Interviewer: The target is a zinc ribbon domain-containing protein from Bacillales: MKIVVRRNALELYINQHTDTQGHYTGKDNWEIIMKQIAGKELEVDTESLFKYEFNTKEIIGVSKRGIRISDLYVEQILDDARIGKARCDYCEHTSNALQYCTHCGRTDCLEPFLEEE

The starting binder is a nanobody: QVQLVESGGGSVQAGGSLRLSCAASGNIYFLDYMGWFRQAPGKEREGVAALDLFDGGTYYADSVKGRFTVSLDNAKNTVYLQMNSLKPEDTALYYCAAIDFDDDLDWGNEKDYDYWGQGTQVTVSA

In silico complex, binder last:
Amino acid sequence: MKIVVRRNALELYINQHTDTQGHYTGKDNWEIIMKQIAGKELEVDTESLFKYEFNTKEIIGVSKRGIRISDLYVEQILDDARIGKARCDYCEHTSNALQYCTHCGRTDCLEPFLEEE
Amino acid sequence: QVQLVESGGGSVQAGGSLRLSCAASGNIYFLDYMGWFRQAPGKEREGVAALDLFDGGTYYADSVKGRFTVSLDNAKNTVYLQMNSLKPEDTALYYCAAIDFDDDLDWGNEKDYDYWGQGTQVTVSA
């Protein structure tokens, strides 16, 4: 299974690590990683310990074992198998993933359905 | 910012059991390890147990192997330390700690840990 990382991954990381008072708590190594993987296609495992995350496989020049990445940083899931589809209640588009909407990125809006319907 | 909150400390007689909890909140999605350290009076702080949040691997100090078990409730982002067959020498202040990403990790090296709780006291009486 593969994912496409959002092109603005670094901006999202900075935003997630900046509080409402503007205090930044991000790390230099993660900023470098987000720059390196932004917009890239990464191989991922089909299962992870945490819901709404992916464990990547090895990322050449970045991490030998891979990284844990939140689906917040995922633009698209590239899946060759039709595992399932869901309707997103938020954006009213069809998602090709069951964990999050492949159109809007939300994780709390999906109703699974069979493709023949 | 990650916040770690320990609970479950207390007093127990030798041979007894306690279960410590460490709830993680904030930007927890980048944590590689969560673990437990302890500091007895007059001693240096030492690694007790750790959980690899990437693959679920567990690690223990030799002094606690077979008696302590670390586990994860991934729905609550909470790590537990089940402490069985407690001895007076297990008396210490127990800290939860977590590591933001590191490829060359020594799970027992406190210098590698980015986030720390305030600690919970465990007292084991003879």
């Amino acid at each position: 299974m593969k994912i496409v990382v959002r092109r603005n991954a670094l901006e999202l990381y900075i935003n997630q690590h900046t509080d409402t008072q503007g205090h930044y708590t991000g790390k230099d190594n993660w900023e470098i990683i987000m720059k390196q993987i932004a917009g890239k296609e990464l191989e991922v495992d089909t299962e992870s310990l945490f819901k709404y995350e992916f464990n990547t496989k090895e990322i050449i020049g970045v991490s030998k074992r891979g990284i844990r990445i939140s689906d917040l940083y995922v633009e698209q899931i590239l899946d060759d198998a039709r595992i399932g589809k869901a309707r997103c209640d938020y954006c009213e588009h069809t998602s090709n993933a069951l964990q999050y909407c492949t159109h809007c990125g939300r994780t709390d809006c999906l109703e699974p359905f069979l493709e023949e319907e | 910012q990650v916040q770690l909150v320990e609970s479950g400390g207390g007093s127990v007689q030798a041979g007894g059991s306690l279960r410590l909890s460490c709830a993680a909140s904030g930007n927890i999605y980048f944590l590689d390890y969560m673990g437990w350290f302890r500091q007895a009076p007059g001693k240096e702080r030492e690694g007790v147990a750790a959980l690899d949040l990437f693959d679920g691997g567990t690690y223990y100090a030799d002094s606690v192997k077979g008696r302590f078990t670390v586990s994860l409730d991934n729905a609550k982002n909470t790590v537990y330390l089940q402490m069985n067959s407690l001895k007076p020498e297990d008396t210490a202040l127990y800290y939860c700690a977590a590591i933001d990403f590191d490829d060359d990790l020594d799970w027992g090296n406190e210098k590698d840990y980015d986030y720390w709780g305030q600690g919970t006291q465990v007292t084991v009486s003879a």

How does it sit?

Designer: The structures and binding effects here are all predicted rather than measured. Numbering runs sequentially along each chain. In the binder's CDR1 loop, Phe30 nestles among target Tyr13, His17, Trp30, Met34 and Tyr73. In CDR2, Phe54 lies against target Asn55, Arg65, Gly66 and Ile67, while CDR3's Phe101 covers target Trp30, Ile33, Ser63 and Ile67. Binder aspartates pair with target Arg65 and Lys27.

Interviewer: What does Leu31→Phe + Asp32→Glu do to the binder?

Designer: Leu31's backbone hydrogen-bonds to target Arg68, and Asp32 forms a salt bridge with target Arg65. The mutant is far inferior by the score, with no reliable placement. Both side chains grow, which may crowd this stretch of loop.

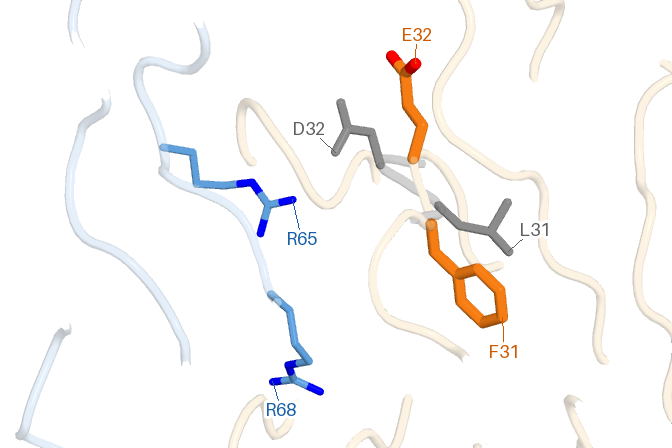
Leu31→Phe + Asp32→Glu, with old side chains gray, new ones orange, and target Arg65 and Arg68 blue. Only one of the repeated predictions is pictured each time, with dashes for its possible hydrogen bonds; the text counts only contacts that most of the models share.

Interviewer: And Tyr29→His + Tyr115→His?

Designer: Tyr29 rests against target Glu53 and Ser70; Tyr115 has no lasting contact. This is a predicted gain and becomes the current lead. His29 stays against target Ser70 and hydrogen-bonds to target Glu53. Binder Ile28 gains a backbone bond to target Arg68, while binder Gln1 loses one to target Thr25. Histidine plausibly suits the acidic neighbor, and His115 makes no steady contact, but neither mutation is tested alone.

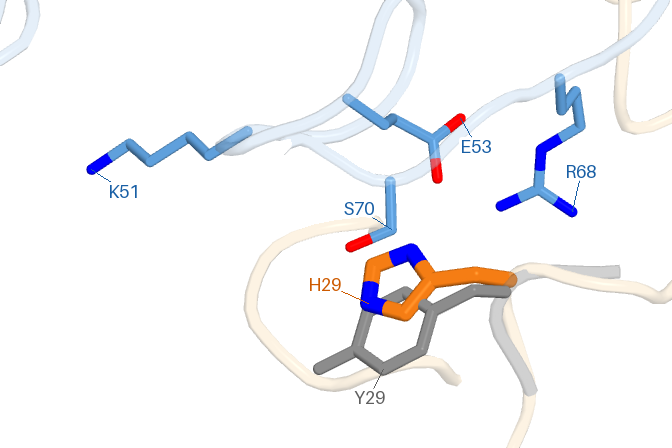
Tyr29→His with target Lys51, Glu53, Arg68 and Ser70.

Interviewer: What about Asp32→Met + Phe101→Arg?

Designer: Asp32 pairs with target Arg65. Phe101 covers the patch around target Trp30, its backbone bonding to target Asn29. The mutant outperforms the current lead in silico and replaces it, carrying all four mutations forward.

Met32 lies against target Arg68, while Arg101 only grazes target Asn29 and Trp30. Binder Asp55 picks up a salt bridge to target Arg65, and binder His29 and Asp100 gain backbone bonds to target Arg68 and Trp30, respectively. Bonds from binder Asn27 to target His17 and binder Ile28 to target Arg68 disappear. The benefit may lie in this rearrangement, since Arg101's own contacts explain little.

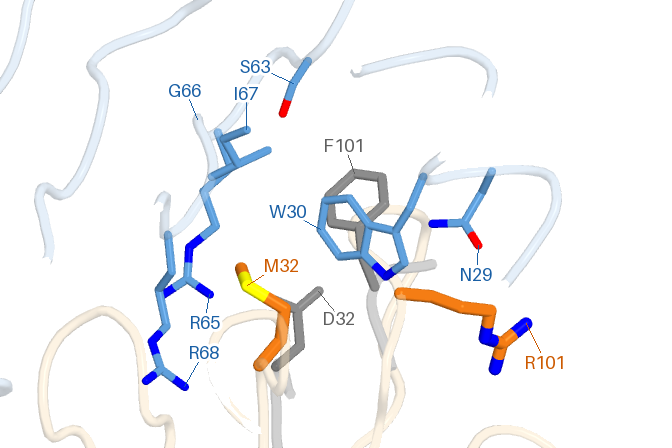
Asp32→Met + Phe101→Arg with target Asn29, Trp30, Arg65 and Arg68.

Interviewer: How does Asn27→Tyr + Leu31→Phe fare?

Designer: Asn27 bonds to target Gln16's backbone and touches target His17; Leu31's backbone bonds to target Arg68. The predicted loss is large, and no dependable complex emerges. Both mutants containing Phe31 fare badly, suggesting little room for a ring, though each has a second mutation.

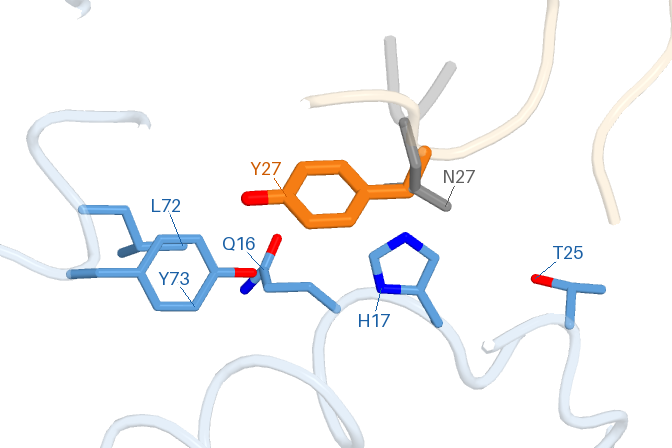
Asn27→Tyr with target Gln16, His17 and Thr25.

Interviewer: And Leu53→Ile + Arg101→Tyr?

Designer: Leu53 contacts target Phe50 and Arg68; Arg101 brushes target Asn29 and Trp30. This mutant underperforms badly in silico, its placement uncertain. Isoleucine branches closer to the backbone and may fit poorly, or tyrosine may disturb CDR3.

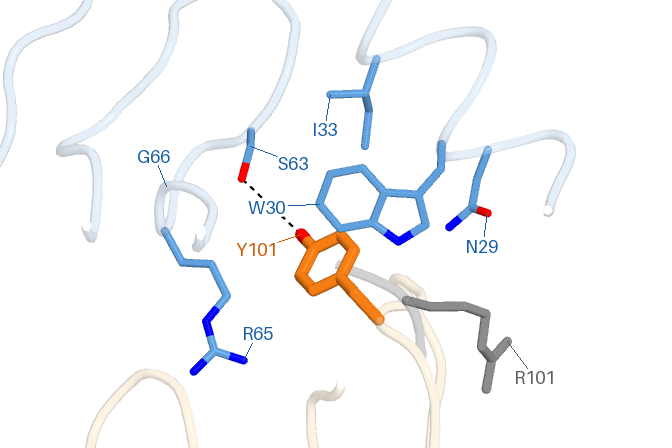
Arg101→Tyr with target Asn29, Trp30 and Ile33.

Interviewer: What happens with Ile28→Met + Phe30→Asn?

Designer: Ile28 skims target Arg68, and Phe30 fills the largely aromatic pocket around target Trp30. The result is far inferior by the score, without a trustworthy pose. Small, polar asparagine probably cannot replace the ring's broad nonpolar surface.

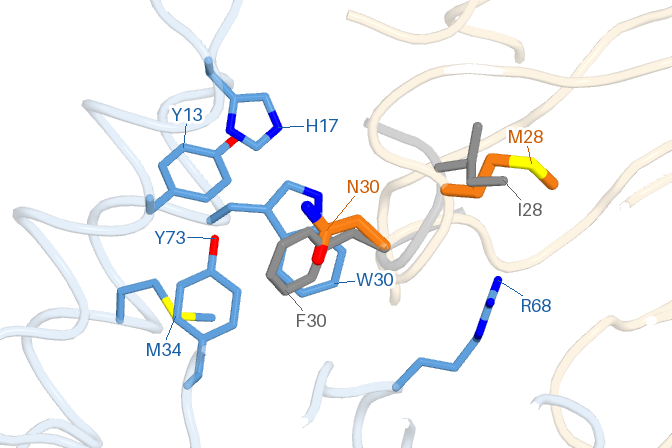
Ile28→Met + Phe30→Asn overlaid on the earlier pose, with target Tyr13, Trp30 and Arg68.

Interviewer: And Asn27→Asp + Asp55→Glu?

Designer: Asn27 bonds to target Gln16's backbone; Asp55 pairs with target Arg65. A large predicted loss follows, leaving contacts unresolved. Aspartate lacks the amide that may donate that hydrogen bond, and glutamate's extra length could misalign the salt bridge.

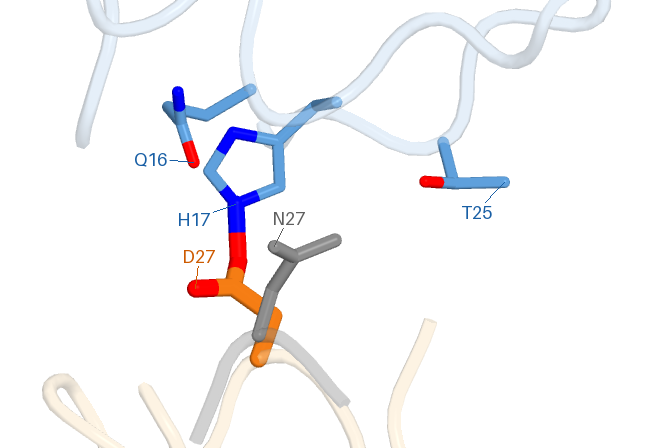
Asn27→Asp with target Gln16, His17 and Thr25.

Interviewer: What about Met32→Ser + Phe54→Glu?

Designer: Met32 leans on target Arg68. Phe54 sits by target Arg65 through Ile67 and makes a backbone bond to target Asn55. In silico, the mutant greatly underperforms and finds no convincing position. Lost nonpolar packing may outweigh any attraction between glutamate and the nearby arginine.

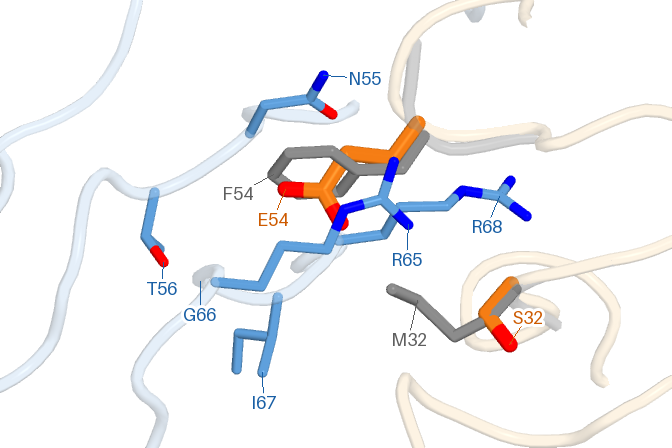
Met32→Ser + Phe54→Glu overlaid on the earlier pose, with target Asn55, Arg65 and Arg68.

Interviewer: And Phe30→Leu + Asp52→Glu?

Designer: Phe30 occupies the aromatic pocket, and Asp52 pairs with target Arg65. By the score this is far inferior, with no clear docking. Hydrophobicity and charge are preserved, so shape or reach probably matters at one or both sites.

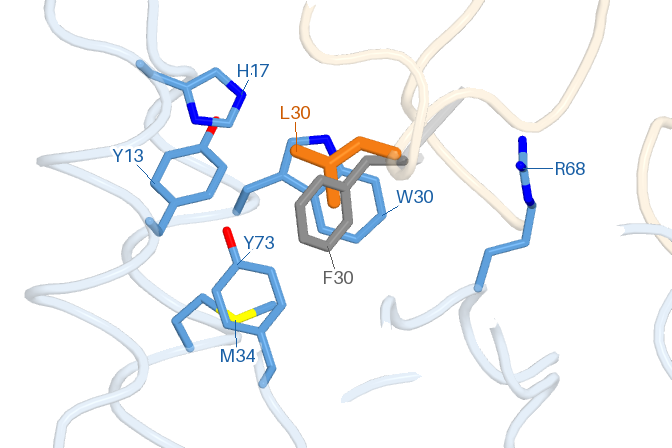
Phe30→Leu overlaid on the earlier pose, with target Tyr13, Trp30 and Met34.

Interviewer: How about Phe30→Arg + Phe54→Trp?

Designer: The two rings meet the target's Trp30 pocket and Ile67 patch, respectively. Replacing them brings a large predicted loss and an unreliable pose. Burying arginine's charge could be costly, and tryptophan may be too bulky.

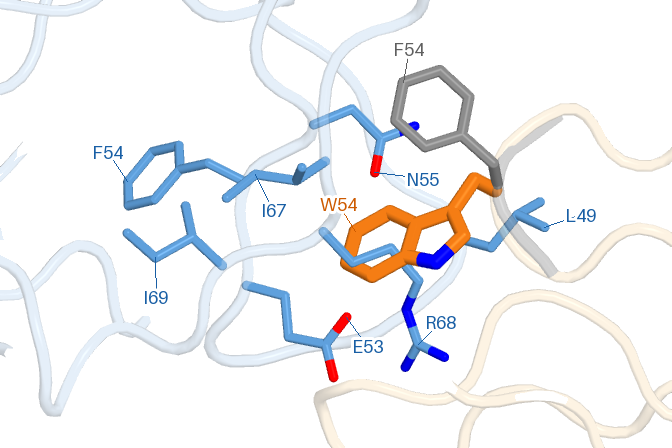
Phe54→Trp overlaid on the earlier pose, with target Leu49, Asn55 and Ile67.

Interviewer: And Phe54→Tyr + Gly56→Trp?

Designer: Phe54 covers that same patch, while Gly56 scarcely reaches target Leu49. The mutant underperforms severely in silico and cannot be placed with confidence. The added hydroxyl may fit poorly, or the loop may need glycine's smallness and flexibility.

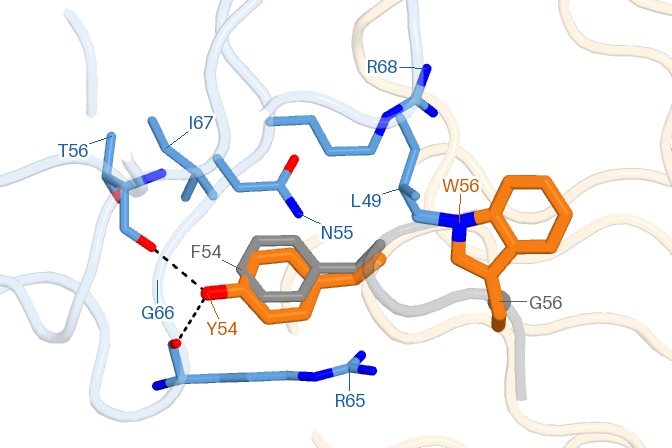
Phe54→Tyr + Gly56→Trp with target Leu49, Asn55 and Arg65.

Interviewer: What does His29→Tyr + Arg101→Phe do?

Designer: His29 bonds to target Glu53 and Arg68 and touches target Ser70; Arg101 grazes target Asn29 and Trp30. Restoring these starting residues is a large predicted loss, with no settled pose. Losing histidine's bond may contribute, but the starting design accommodates both rings, so their effect seems to depend on context, perhaps binder Met32.

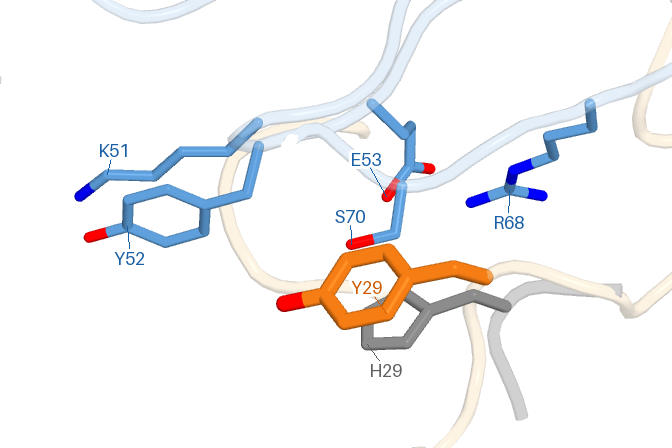
His29→Tyr with target Glu53, Arg68 and Ser70.

Interviewer: And Tyr33→Asp + Leu53→Tyr?

Designer: Tyr33 lightly contacts target Arg65; Leu53 rests on target Phe50 and Arg68. The pair is far inferior by the score, its contacts uncertain. Binder Tyr33 might support the loops' shape, or a ring might overfill the leucine's space.

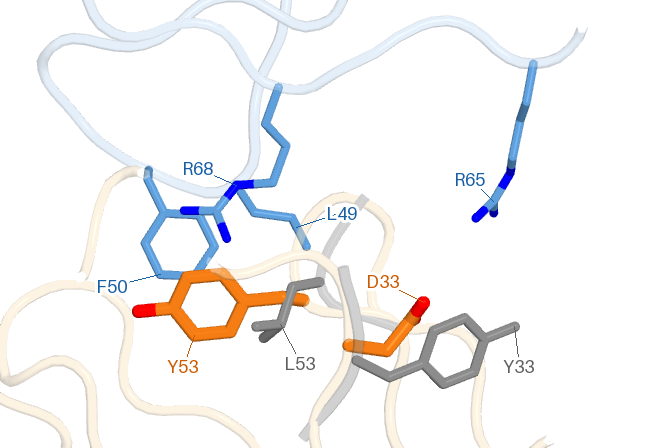
Tyr33→Asp + Leu53→Tyr overlaid on the earlier pose, with target Phe50, Arg65 and Arg68.

Interviewer: What about Phe54→Leu + Asp102→Leu?

Designer: Phe54 touches target Asn55, Arg65, Gly66 and Ile67. Asp102 bonds to target Asn29 and lies against target Trp30 and Ile33. The mutant is about level by the score, so the current lead stays.

Leu54 keeps the backbone bond and all of the ring's partners except target Gly66. Leu102 meets target Ile33, Ser63 and Ile67. Binder Met32 shifts from target Arg68 to Trp30, and binder Ile28 regains its backbone bond to target Arg68. Leucine seems able to replace the ring here, although one mutation could be offsetting the other.

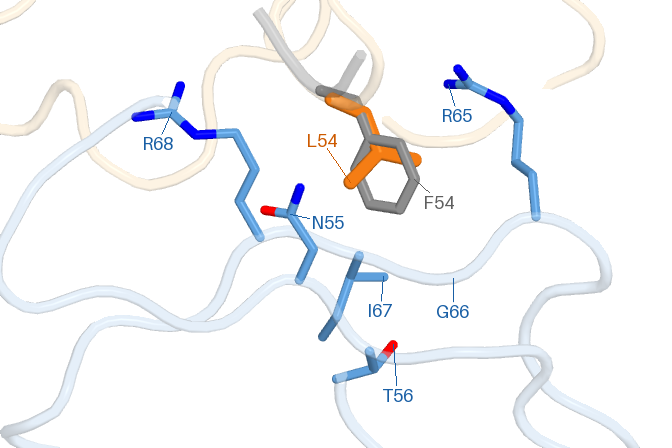
Phe54→Leu with target Asn55, Arg65, Gly66 and Ile67.

Interviewer: And Ile28→Thr + Phe30→His?

Designer: Ile28 brushes target Arg68, and Phe30 sits in the aromatic pocket. The predicted loss is large, with no credible placement. Histidine keeps a ring but may be too small and polar for those surroundings.

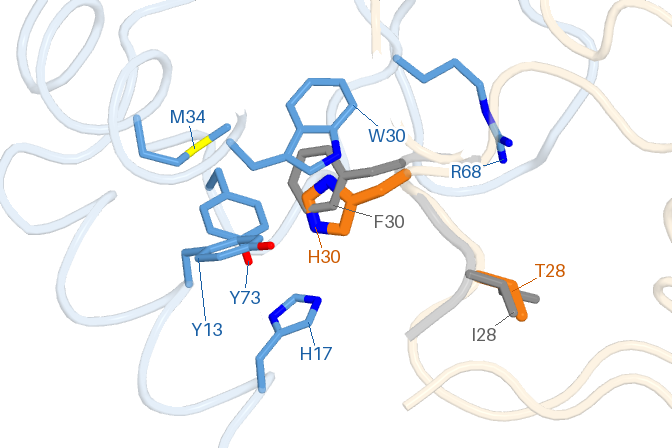
Ile28→Thr + Phe30→His overlaid on the earlier pose, with target His17, Trp30 and Arg68.

Interviewer: How does Phe30→Asp + Met32→Asp fare?

Designer: Phe30 contacts the pocket's rings and target Met34; binder Met32 contacts target Arg68. This mutant underperforms heavily in silico, without a reliable complex. Aspartate is tolerated at position 32 in the starting design, so charge in the pocket is the likelier problem.

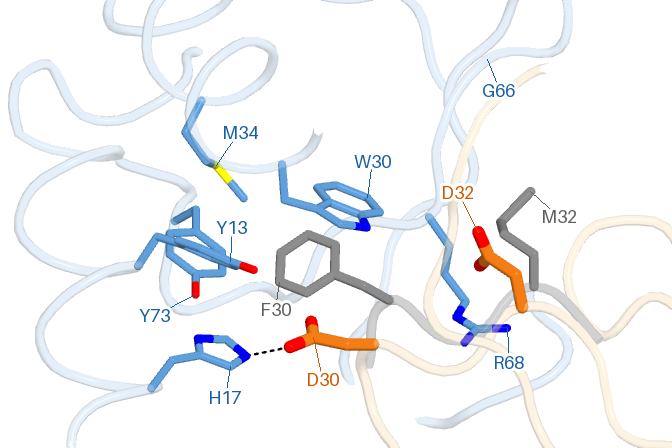
Phe30→Asp + Met32→Asp with target Trp30, Met34 and Arg68.

Interviewer: And Phe30→Glu + Phe54→Trp?

Designer: These again are the rings against target Trp30 and Ile67, respectively. The mutant is far inferior by the score, and its pose is doubtful. The pocket may disfavor either charge, but Trp54 accompanies both the arginine and the glutamate, so the causes remain entangled.

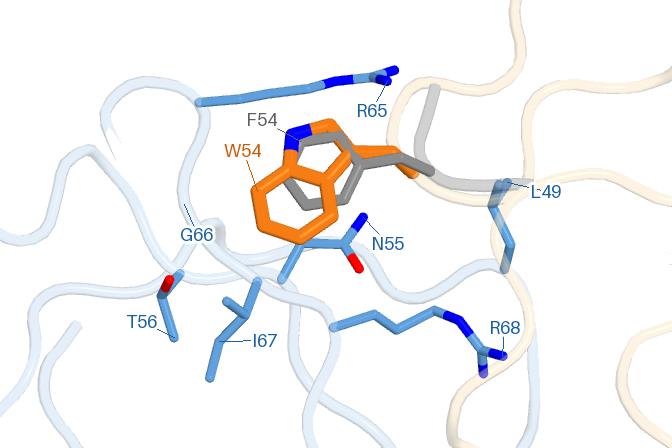
Phe54→Trp with target Asn55, Arg65 and Ile67.

Interviewer: What about Asp52→Glu + Asp102→Thr?

Designer: Asp52 pairs with target Arg65; Asp102 bonds to target Asn29 beside target Trp30 and Ile33. This gives a large predicted loss and no dependable placement. Position 102 accepts leucine in another pairing, whereas both Glu52 mutants fare badly, which tentatively implicates the longer acid.

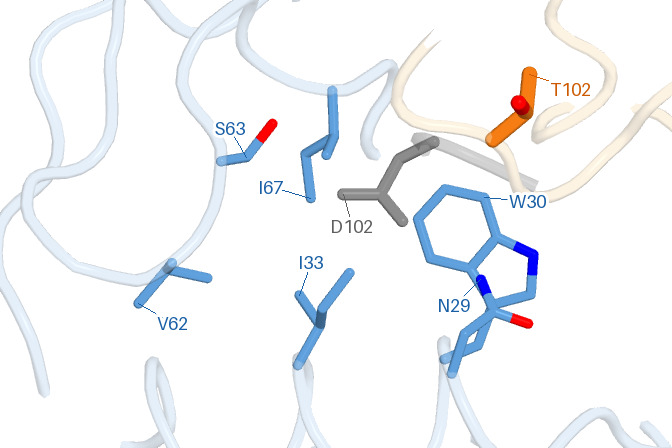
Asp102→Thr overlaid on the earlier pose, with target Asn29, Trp30 and Ile33.

Interviewer: Which design comes out best overall?

Designer: The one carrying Tyr29→His + Asp32→Met + Phe101→Arg + Tyr115→His. It is far superior to the start by the score, and its interface is predicted with moderate confidence.

Its sequence is: QVQLVESGGGSVQAGGSLRLSCAASGNIHFLMYMGWFRQAPGKEREGVAALDLFDGGTYYADSVKGRFTVSLDNAKNTVYLQMNSLKPEDTALYYCAAIDRDDDLDWGNEKDYDHWGQGTQVTVSA

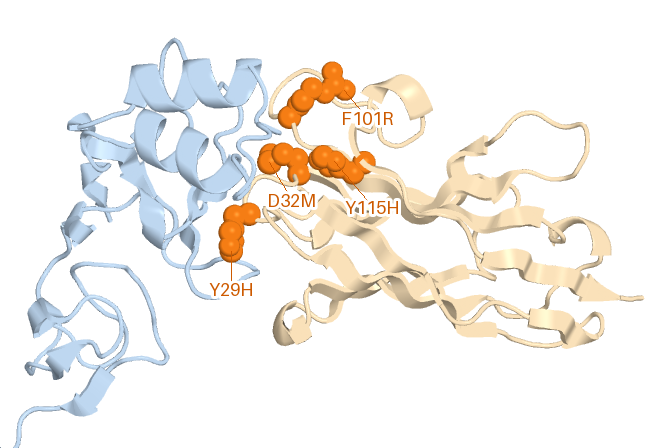
The final complex, target pale blue and binder pale orange, with side chains that differ from the start as orange spheres.

Interviewer: What does this target want from a binder?

Designer: Because mutations come in pairs, single-position preferences are inferences. The predictions favor binder Phe30 in the aromatic pocket, His29 bonding to target Glu53, and a CDR1 backbone that engages target Arg68, with Met32 alongside. In CDR2 they favor Leu53 against target Phe50, a nonpolar phenylalanine or possibly leucine at position 54, and short acids at 52 and 55 for target Arg65. At the edges, binder Asn27 bonds to target Gln16 and binder Asp114 pairs with target Lys27. Binder position 101 need not be aromatic when Asp100 and Asp102 engage target Trp30.

The predictions disfavor mutants with smaller, polar or charged residues at binder position 30, added bulk at 31, 53, 54 or 56, an acid at 27 or 54, or longer acids facing target Arg65.